# A minibinder against a Xenorhabdus bacteriophage protein

The surface this binder covers, on a bacteriophage protein from Xenorhabdus, is a helical patch with neighbouring loops, where hydrophobic side chains lie among charged and polar ones. Every structure here is computed, and every outcome comes from comparing predictions, with nothing measured.

Target: MINERLIFTETELSEFNDLMINSFLAQKLNLPLSGNARIWFAGEVDVQLKDGTKFDFNDPNIALPLIVKNKINIDHRESIKVGALASLSGFQHISAVDKAPVRAAMKVLLMMDRIEL

Starting binder: DNEFVFFFRNLIILKRKIREAGFDVSNPSDKEEIFRIVEDYIEENPELLREGGLFKVFGAEDDRDEIAKQFLYFLSQDPDSASEAFAKLEDQ

Structure prediction before any mutation:
Amino acid sequence: MINERLIFTETELSEFNDLMINSFLAQKLNLPLSGNARIWFAGEVDVQLKDGTKFDFNDPNIALPLIVKNKINIDHRESIKVGALASLSGFQHISAVDKAPVRAAMKVLLMMDRIEL
Amino acid sequence: DNEFVFFFRNLIILKRKIREAGFDVSNPSDKEEIFRIVEDYIEENPELLREGGLFKVFGAEDDRDEIAKQFLYFLSQDPDSASEAFAKLEDQ
Repeated sequence: MINERLIFTETELSEFNDLMINSFLAQKLNLPLSGNARIWFAGEVDVQLKDGTKFDFNDPNIALPLIVKNKINIDHRESIKVGALASLSGFQHISAVDKAPVRAAMKVLLMMDRIEL
Repeated sequence: DNEFVFFFRNLIILKRKIREAGFDVSNPSDKEEIFRIVEDYIEENPELLREGGLFKVFGAEDDRDEIAKQFLYFLSQDPDSASEAFAKLEDQ
């Protein structure tokens, strides 16, 4: 029930930091979050799983499988002055712009009804 | 359940409700109306008052008013400040 309510608008997502994105993605994927995952102090933002591994979309080994599996488009076209446009394949209204192309894709995942790992 | 995810999801819903009501968290003139929205939200969502949840994070044993005050505080913070503050409280 709570996981099905992890759907956000682009306006809401514009106020998210990486810790929030990582935390909500891990929860949305039903990954076993550590209760103490946010003890990684000042500067660097990490989410830790119960087995001690880090969940960080800035790691390509985390992000790329998610992008491919969920068919997220990343468009670097010249008309996008501030970064890249990410969108769900076949559903262009589910989209986000971000200076970091991978973060734009992660925001699209947080706009979707469900996501797959 | 992860308390960070739980808290910040509710914070985002509260921001949405405040915005839809036409109020601004940074406007002192709106403070009383915003506090009422927060209080109503807590009444509508009794899981916010579950034993050992946010009470434990905030050190506020059965103090509903303190939960509301904490939501008001976090509503006024930028995401990095809010995340850091909550993580420090969780780590206690």

The binder's first helix lays Phe4, Val5, Arg9 and Ile12 across the patch, while Lys15, Arg16 and Arg19 pair with target glutamates. Its sixth helix reaches target Asn17 and Arg38. Each variant is built on the best binder so far, the working design.

## Val5 to Asp, Asp80 to Ser, Asp91 to Trp

What happens to binding when the binder carries these mutations? It probably deteriorates sharply, and no reliable pose emerges. Val5 sits against target Ser23, Phe24 and Gln27, where burying a carboxylate could be costly. Asp80's hydrogen bond to target Asn17 is also at stake, so the cause is uncertain.

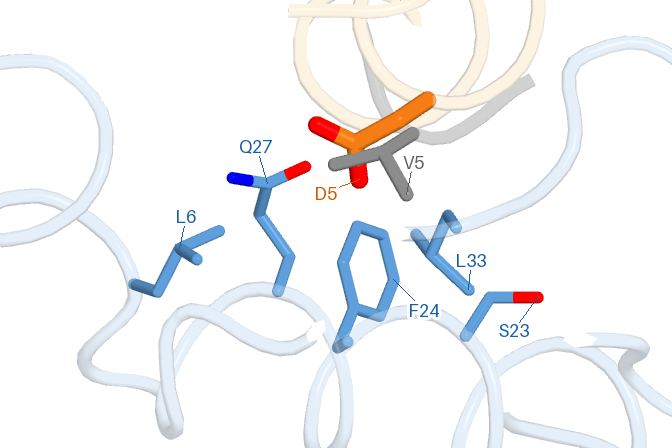
Val5 to Asp, laid onto the earlier pose near target Ser23, Phe24 and Gln27, with the old side chain gray, the new orange and target residues blue. Dashes in these pictures mark polar contacts in a single prediction; the text goes by what most predictions agree on, which may be fewer bonds.

## Arg9 to Val, Arg16 to Leu, Asp80 to Glu

Does this variant outperform the working design? No, it is predicted to underperform badly, with no dependable placement. Valine may be too short to replace Arg9 against target Leu6 and Phe24, and leucine cannot reproduce Arg16's salt bridge to target Glu12.

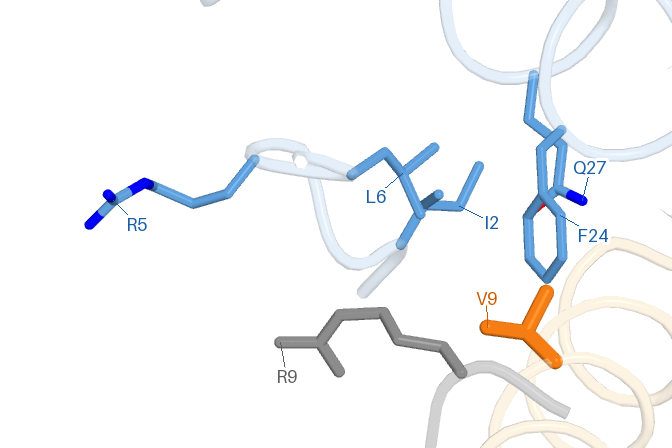
Arg9 to Val, near target Leu6 and Phe24.

## Phe4 to Met, Pro79 to Ala

What happens to affinity when this pair is introduced? Predicted affinity falls steeply. Phe4 nestles among target Leu19, Met20, Ser23 and Arg38, whereas methionine meets only Trp40. The binder shifts, and positions 79 and 83 both let go of target Asn17.

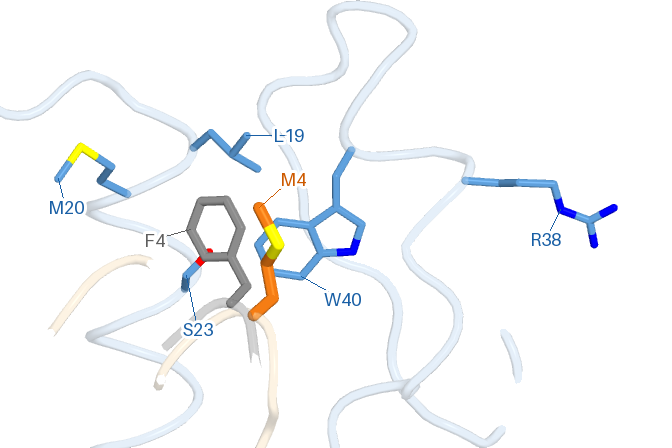
Phe4 to Met, among target Leu19, Met20, Ser23, Arg38 and Trp40.

## Asn2 to Asp, Phe4 to Gln, Pro79 to Asn

Does this variant bind more tightly or more loosely than the working design? Much more loosely, the prediction says. Asp2 stays on target Leu33, but Gln4 trades the ring's packing for a hydrogen bond to target Ser23, probably a poor exchange. In the shifted pose, Asn79 has no steady partner.

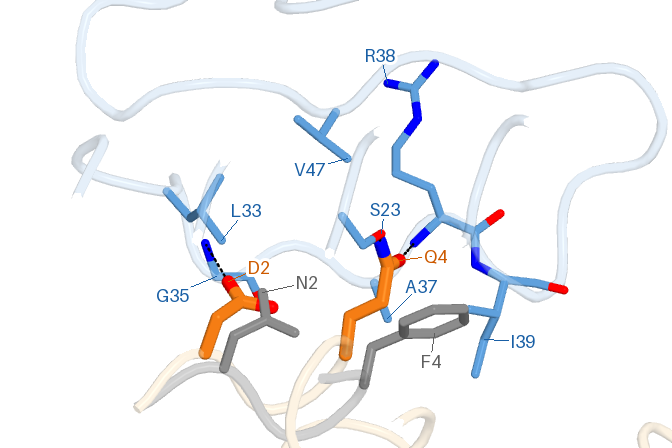
Phe4 to Gln and Asn2 to Asp, near target Ser23, Leu33 and Gly35.

## Val5 to Thr, Ile12 to Val, Asp80 to Gln

How does binding respond to these substitutions? It probably stays level, so the starting binder remains the working design. Thr5 keeps valine's branched shape and its partners, and Val12 still covers target Phe8, Glu12, Phe16 and Phe24. Gln80 only grazes target Asn17 and Lys15 loses its salt bridge, though Arg16 gains a hydrogen bond to the target backbone.

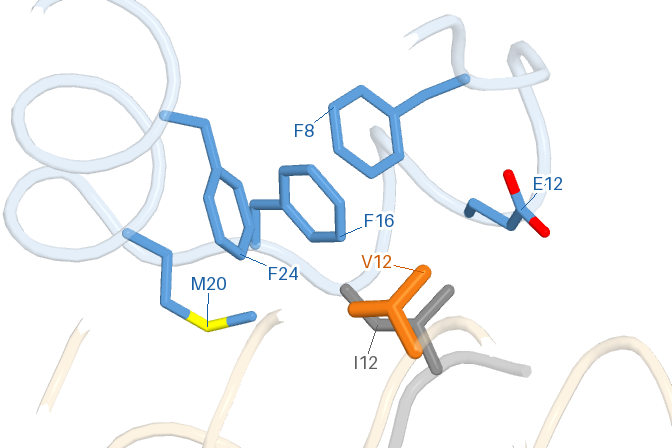
Ile12 to Val, against target Phe8, Glu12, Phe16 and Phe24.

## Leu48 to Glu, Leu89 to Lys

Does this pair beat the working design? Yes, it is predicted to, and both mutations are carried forward. Neither leucine had a steady target contact. Now Glu48, in the third helix, brushes target Met1 and Ile2, while Lys89 has no steady partner. Elsewhere, binder Phe8 gains target Met20 and binder Ala87 gains target Phe41. The contacts at the mutated sites hardly explain the improvement.

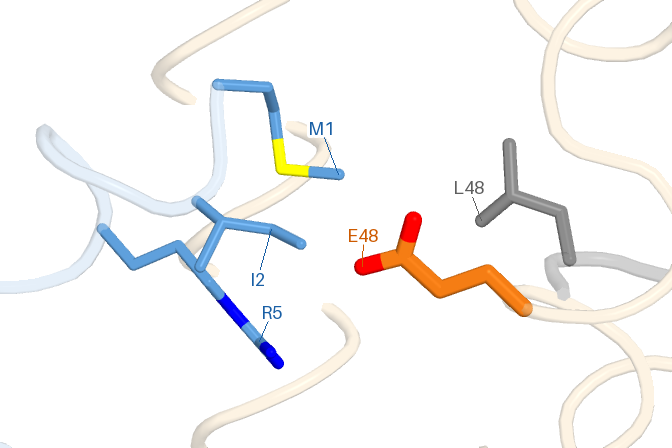
Leu48 to Glu, near target Met1, Ile2 and Arg5, with the old binder laid onto the new pose.

## Phe4 to Leu, Phe8 to Leu, Glu48 to Arg

Where does affinity go with these mutations? It is predicted to drop a long way. Leu8 keeps its partners and Arg48 rests on target Ile2, but Leu4 loses target Leu19 and Met20, and the binder moves. Hydrophobicity alone may not replace a broad, flat ring.

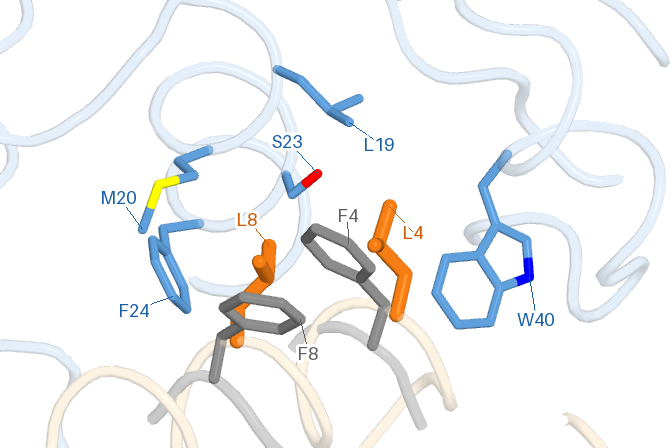
Phe4 to Leu and Phe8 to Leu, near target Leu19, Met20, Ser23, Phe24 and Trp40.

## Phe4 to Tyr, Phe6 to Met, Arg19 to Gln

Is the grip tighter or looser in this variant? Far looser in the model, which finds no convincing pose. Phe6 and Arg19 had little contact to lose, so suspicion falls on Tyr4, whose hydroxyl may fit poorly beside target Leu19 and Met20.

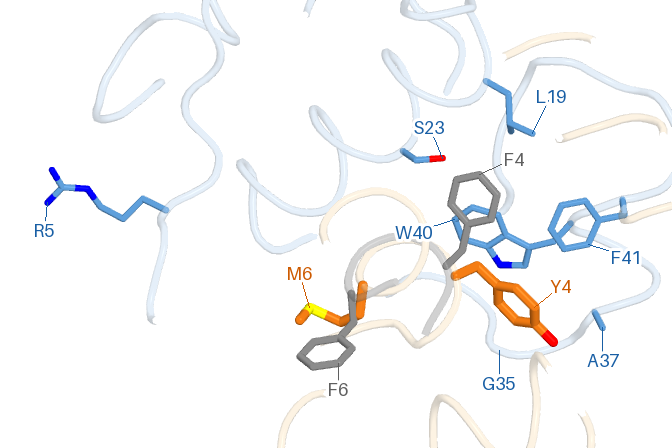
Phe4 to Tyr and Phe6 to Met, near target Leu19, Ser23 and Trp40.

## Asn2 to Ile, Phe4 to Glu, Glu84 to Met

What becomes of binding here? It probably worsens greatly, and the placement is unresolved. Glutamate would bring charge into Phe4's largely hydrophobic site, and isoleucine lacks the amide of Asn2, a residue that hydrogen-bonds to the backbone of target Ser34.

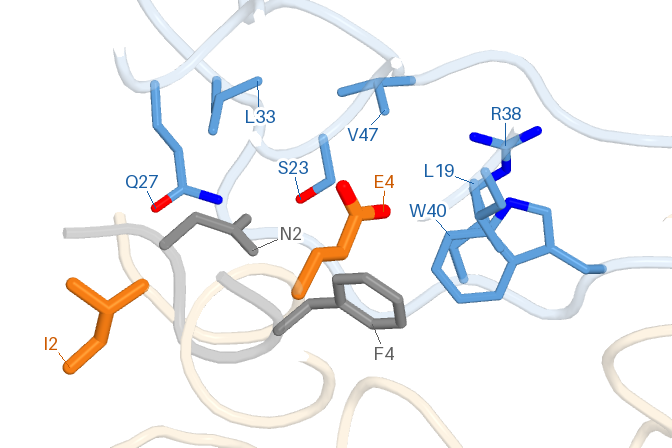
Phe4 to Glu and Asn2 to Ile, near target Leu19, Ser23, Leu33 and Trp40.

## Phe4 to Met, Arg9 to Ala, Val25 to Pro

Does this variant do better than the working design? No, it is predicted to do worse. As the pose shifts, Met4 holds target Leu19 and Trp40 but loses Met20 and Ser23. Ala9 leaves target Leu6 and scarcely reaches Phe24, suggesting that arginine's long stem is useful packing material. Pro25 lies in a loop without steady target contact.

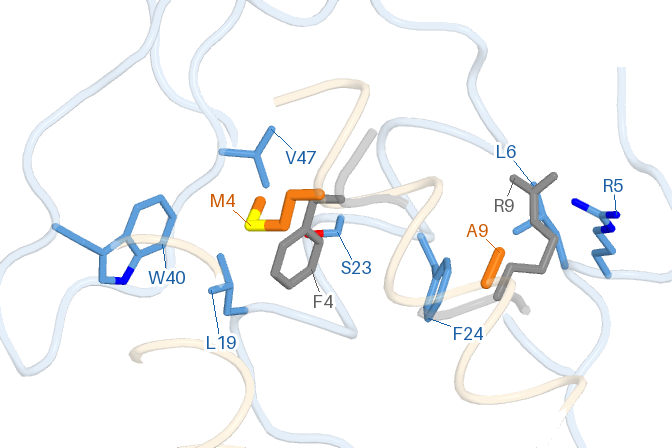
Phe4 to Met and Arg9 to Ala, near target Leu6, Leu19, Phe24 and Trp40.

## Asn2 to Asp, Ile13 to Leu, Ile42 to Val

What do these mutations do to affinity? Predicted affinity rises, and this becomes the working design. In a shifted pose, Asp2 gives up the bond to target Ser34, but its backbone bonds to Gln27 and its new charge pairs with Arg38. Leu13 packs against target Ile2 and Leu6, which isoleucine did not steadily reach, while Val42 has no steady contact. Binder Glu84 also settles on target Trp40. Asp2 and Leu13 both plausibly help, but neither is tested alone.

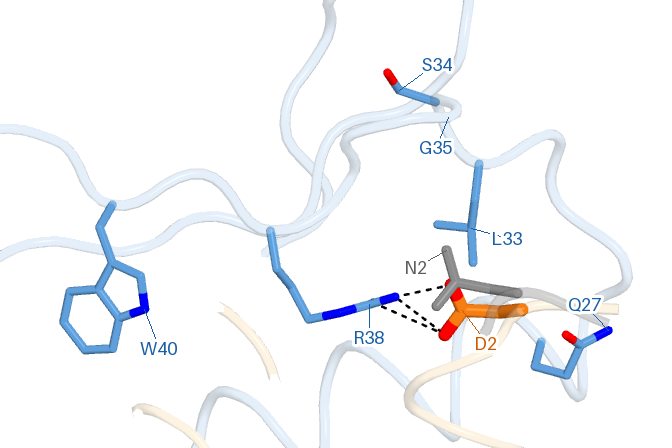
Asn2 to Asp, near target Gln27, Leu33, Ser34 and Arg38.

## Asp1 to Met, Pro79 to Ala

Does this pair tighten or loosen binding? Neither; it is expected to bind about as well, and is not kept. Met1 leans on target Gln27, Ala79 touches target Asn17 instead of Glu15, and Leu13 loses its packing. Since alanine is tolerated here, Phe4 to Met looks the likelier cause of the earlier loss with Ala79, although the background differs.

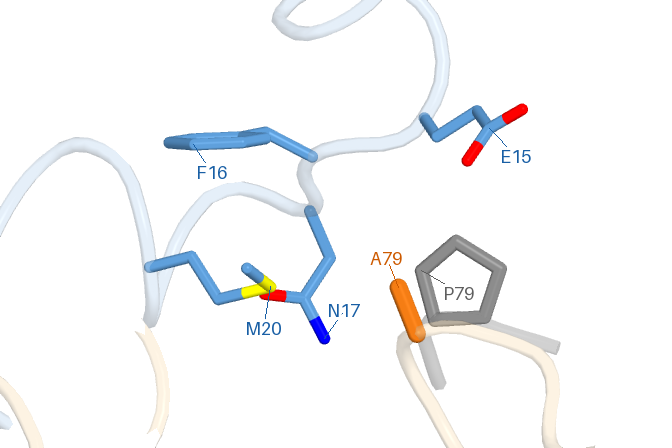
Pro79 to Ala, near target Glu15 and Asn17.

## Leu13 to Met, Arg16 to Leu

How does binding fare with these two? It probably declines severely, leaving no trustworthy pose. Arg16 pairs with target Glu12 and hydrogen-bonds to the backbone of target Ile7, and a leucine side chain can do neither. Met13 may also disturb the packing on target Ile2 and Leu6.

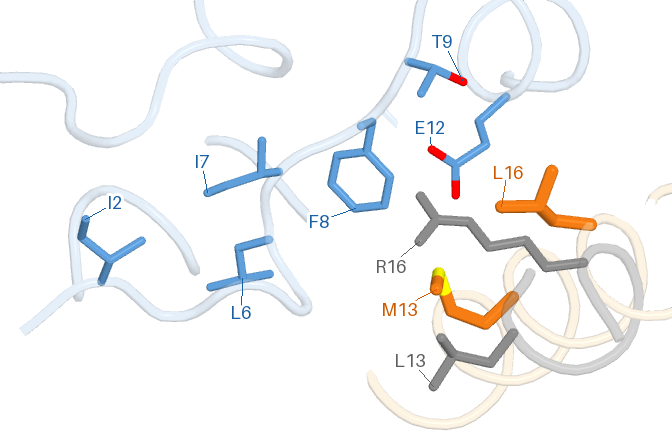
Arg16 to Leu and Leu13 to Met, near target Ile2, Leu6, Ile7 and Glu12.

## Leu13 to Phe, Asn45 to Ser, Glu84 to Leu

Does this variant surpass the working design? No, it is predicted to fall far short, without a credible pose. Phenylalanine may crowd target Ile2 and Leu6. Asn45 only skims target Ile2, but Glu84 rests on target Trp40, so its replacement could also matter.

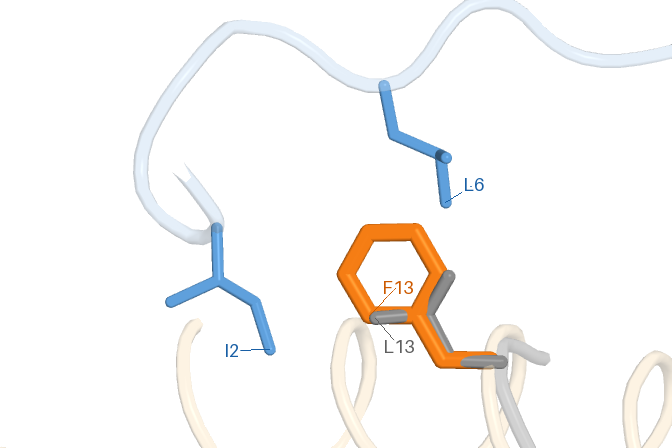
Leu13 to Phe, laid onto the earlier pose beside target Ile2 and Leu6.

## Phe4 to Glu, Glu84 to Leu

What happens to affinity with this pair? Computed affinity plunges. Glu4 abandons the phenylalanine's site for target Ile39, as might be expected of a charge facing hydrophobic neighbours. The binder shifts, Leu84 loses target Trp40, and Asp2 parts from target Gln27 and Arg38.

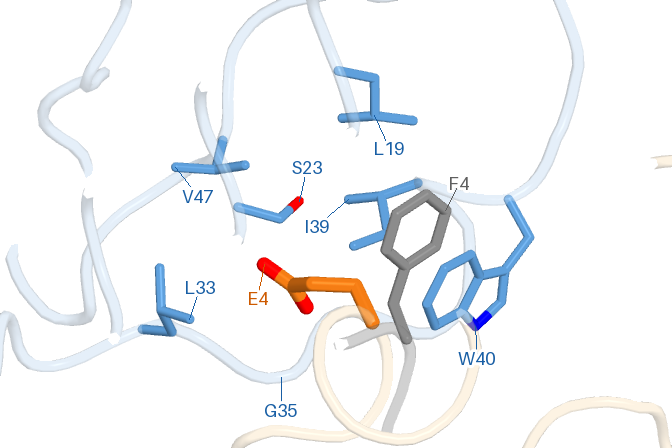
Phe4 to Glu, near target Leu19, Ser23 and Ile39.

## Phe4 to Trp, Glu84 to Gln

Does this variant hold the target more tightly or more loosely? Far more loosely, by prediction. Yet Trp4 keeps the phenylalanine's partners, and Gln84 stays on target Trp40. Elsewhere, Asp2 loses its bond to target Gln27, binder Phe8 leaves target Met20, and Lys88 leaves target Trp40. The larger ring may displace its neighbours, but the contacts do not fully explain so large a drop.

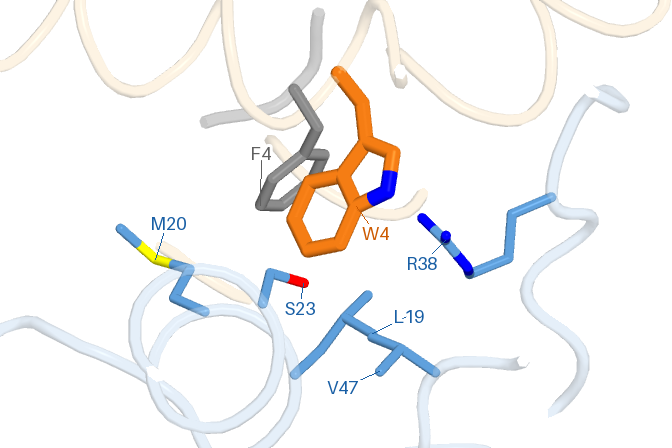
Phe4 to Trp, among target Leu19, Met20, Ser23 and Arg38.

## What this target wants

The best design carries Asn2 to Asp, Ile13 to Leu, Ile42 to Val, Leu48 to Glu and Leu89 to Lys. It is predicted to bind far better than the starting binder, with a confidently modelled interface.

Final binder: DDEFVFFFRNLILLKRKIREAGFDVSNPSDKEEIFRIVEDYVEENPEELREGGLFKVFGAEDDRDEIAKQFLYFLSQDPDSASEAFAKKEDQ

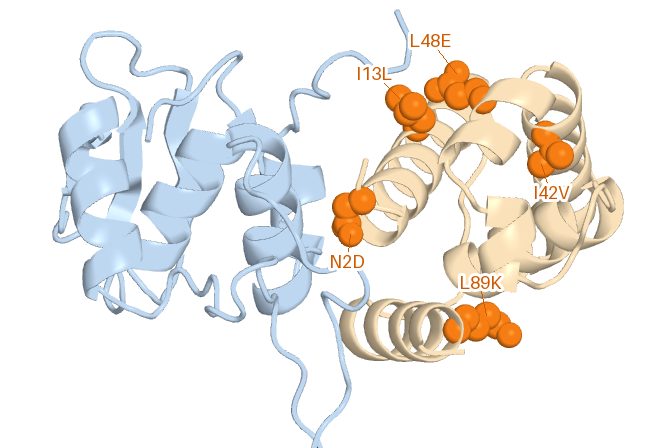
The final complex, with the target pale blue, the binder pale orange and side chains that differ from the start as orange spheres.

The predictions favor a first helix with phenylalanine at position 4, against target Leu19, Met20, Ser23 and Arg38. Every variant replacing it fares worse, though each carries other mutations too. Around it, they favor binder Phe8 on target Met20 and Phe24, compact branched side chains at 5 and 12, a long one at 9, and leucine at 13 against target Ile2 and Leu6.

At the edges, they favor complementary charges: Asp2 and Glu90 with target Arg38, Arg16 with target Glu12, and Lys15 with target Glu15. In the sixth helix, polar residues at 80 and 83 meet target Asn17, and positions 84, 87 and 88 cover target Trp40, while 79 appears more forgiving. The modelled losses argue against negative charge at 4 or 5, shortening 9, enlarging 4 or 13, and putting leucine in place of Arg16.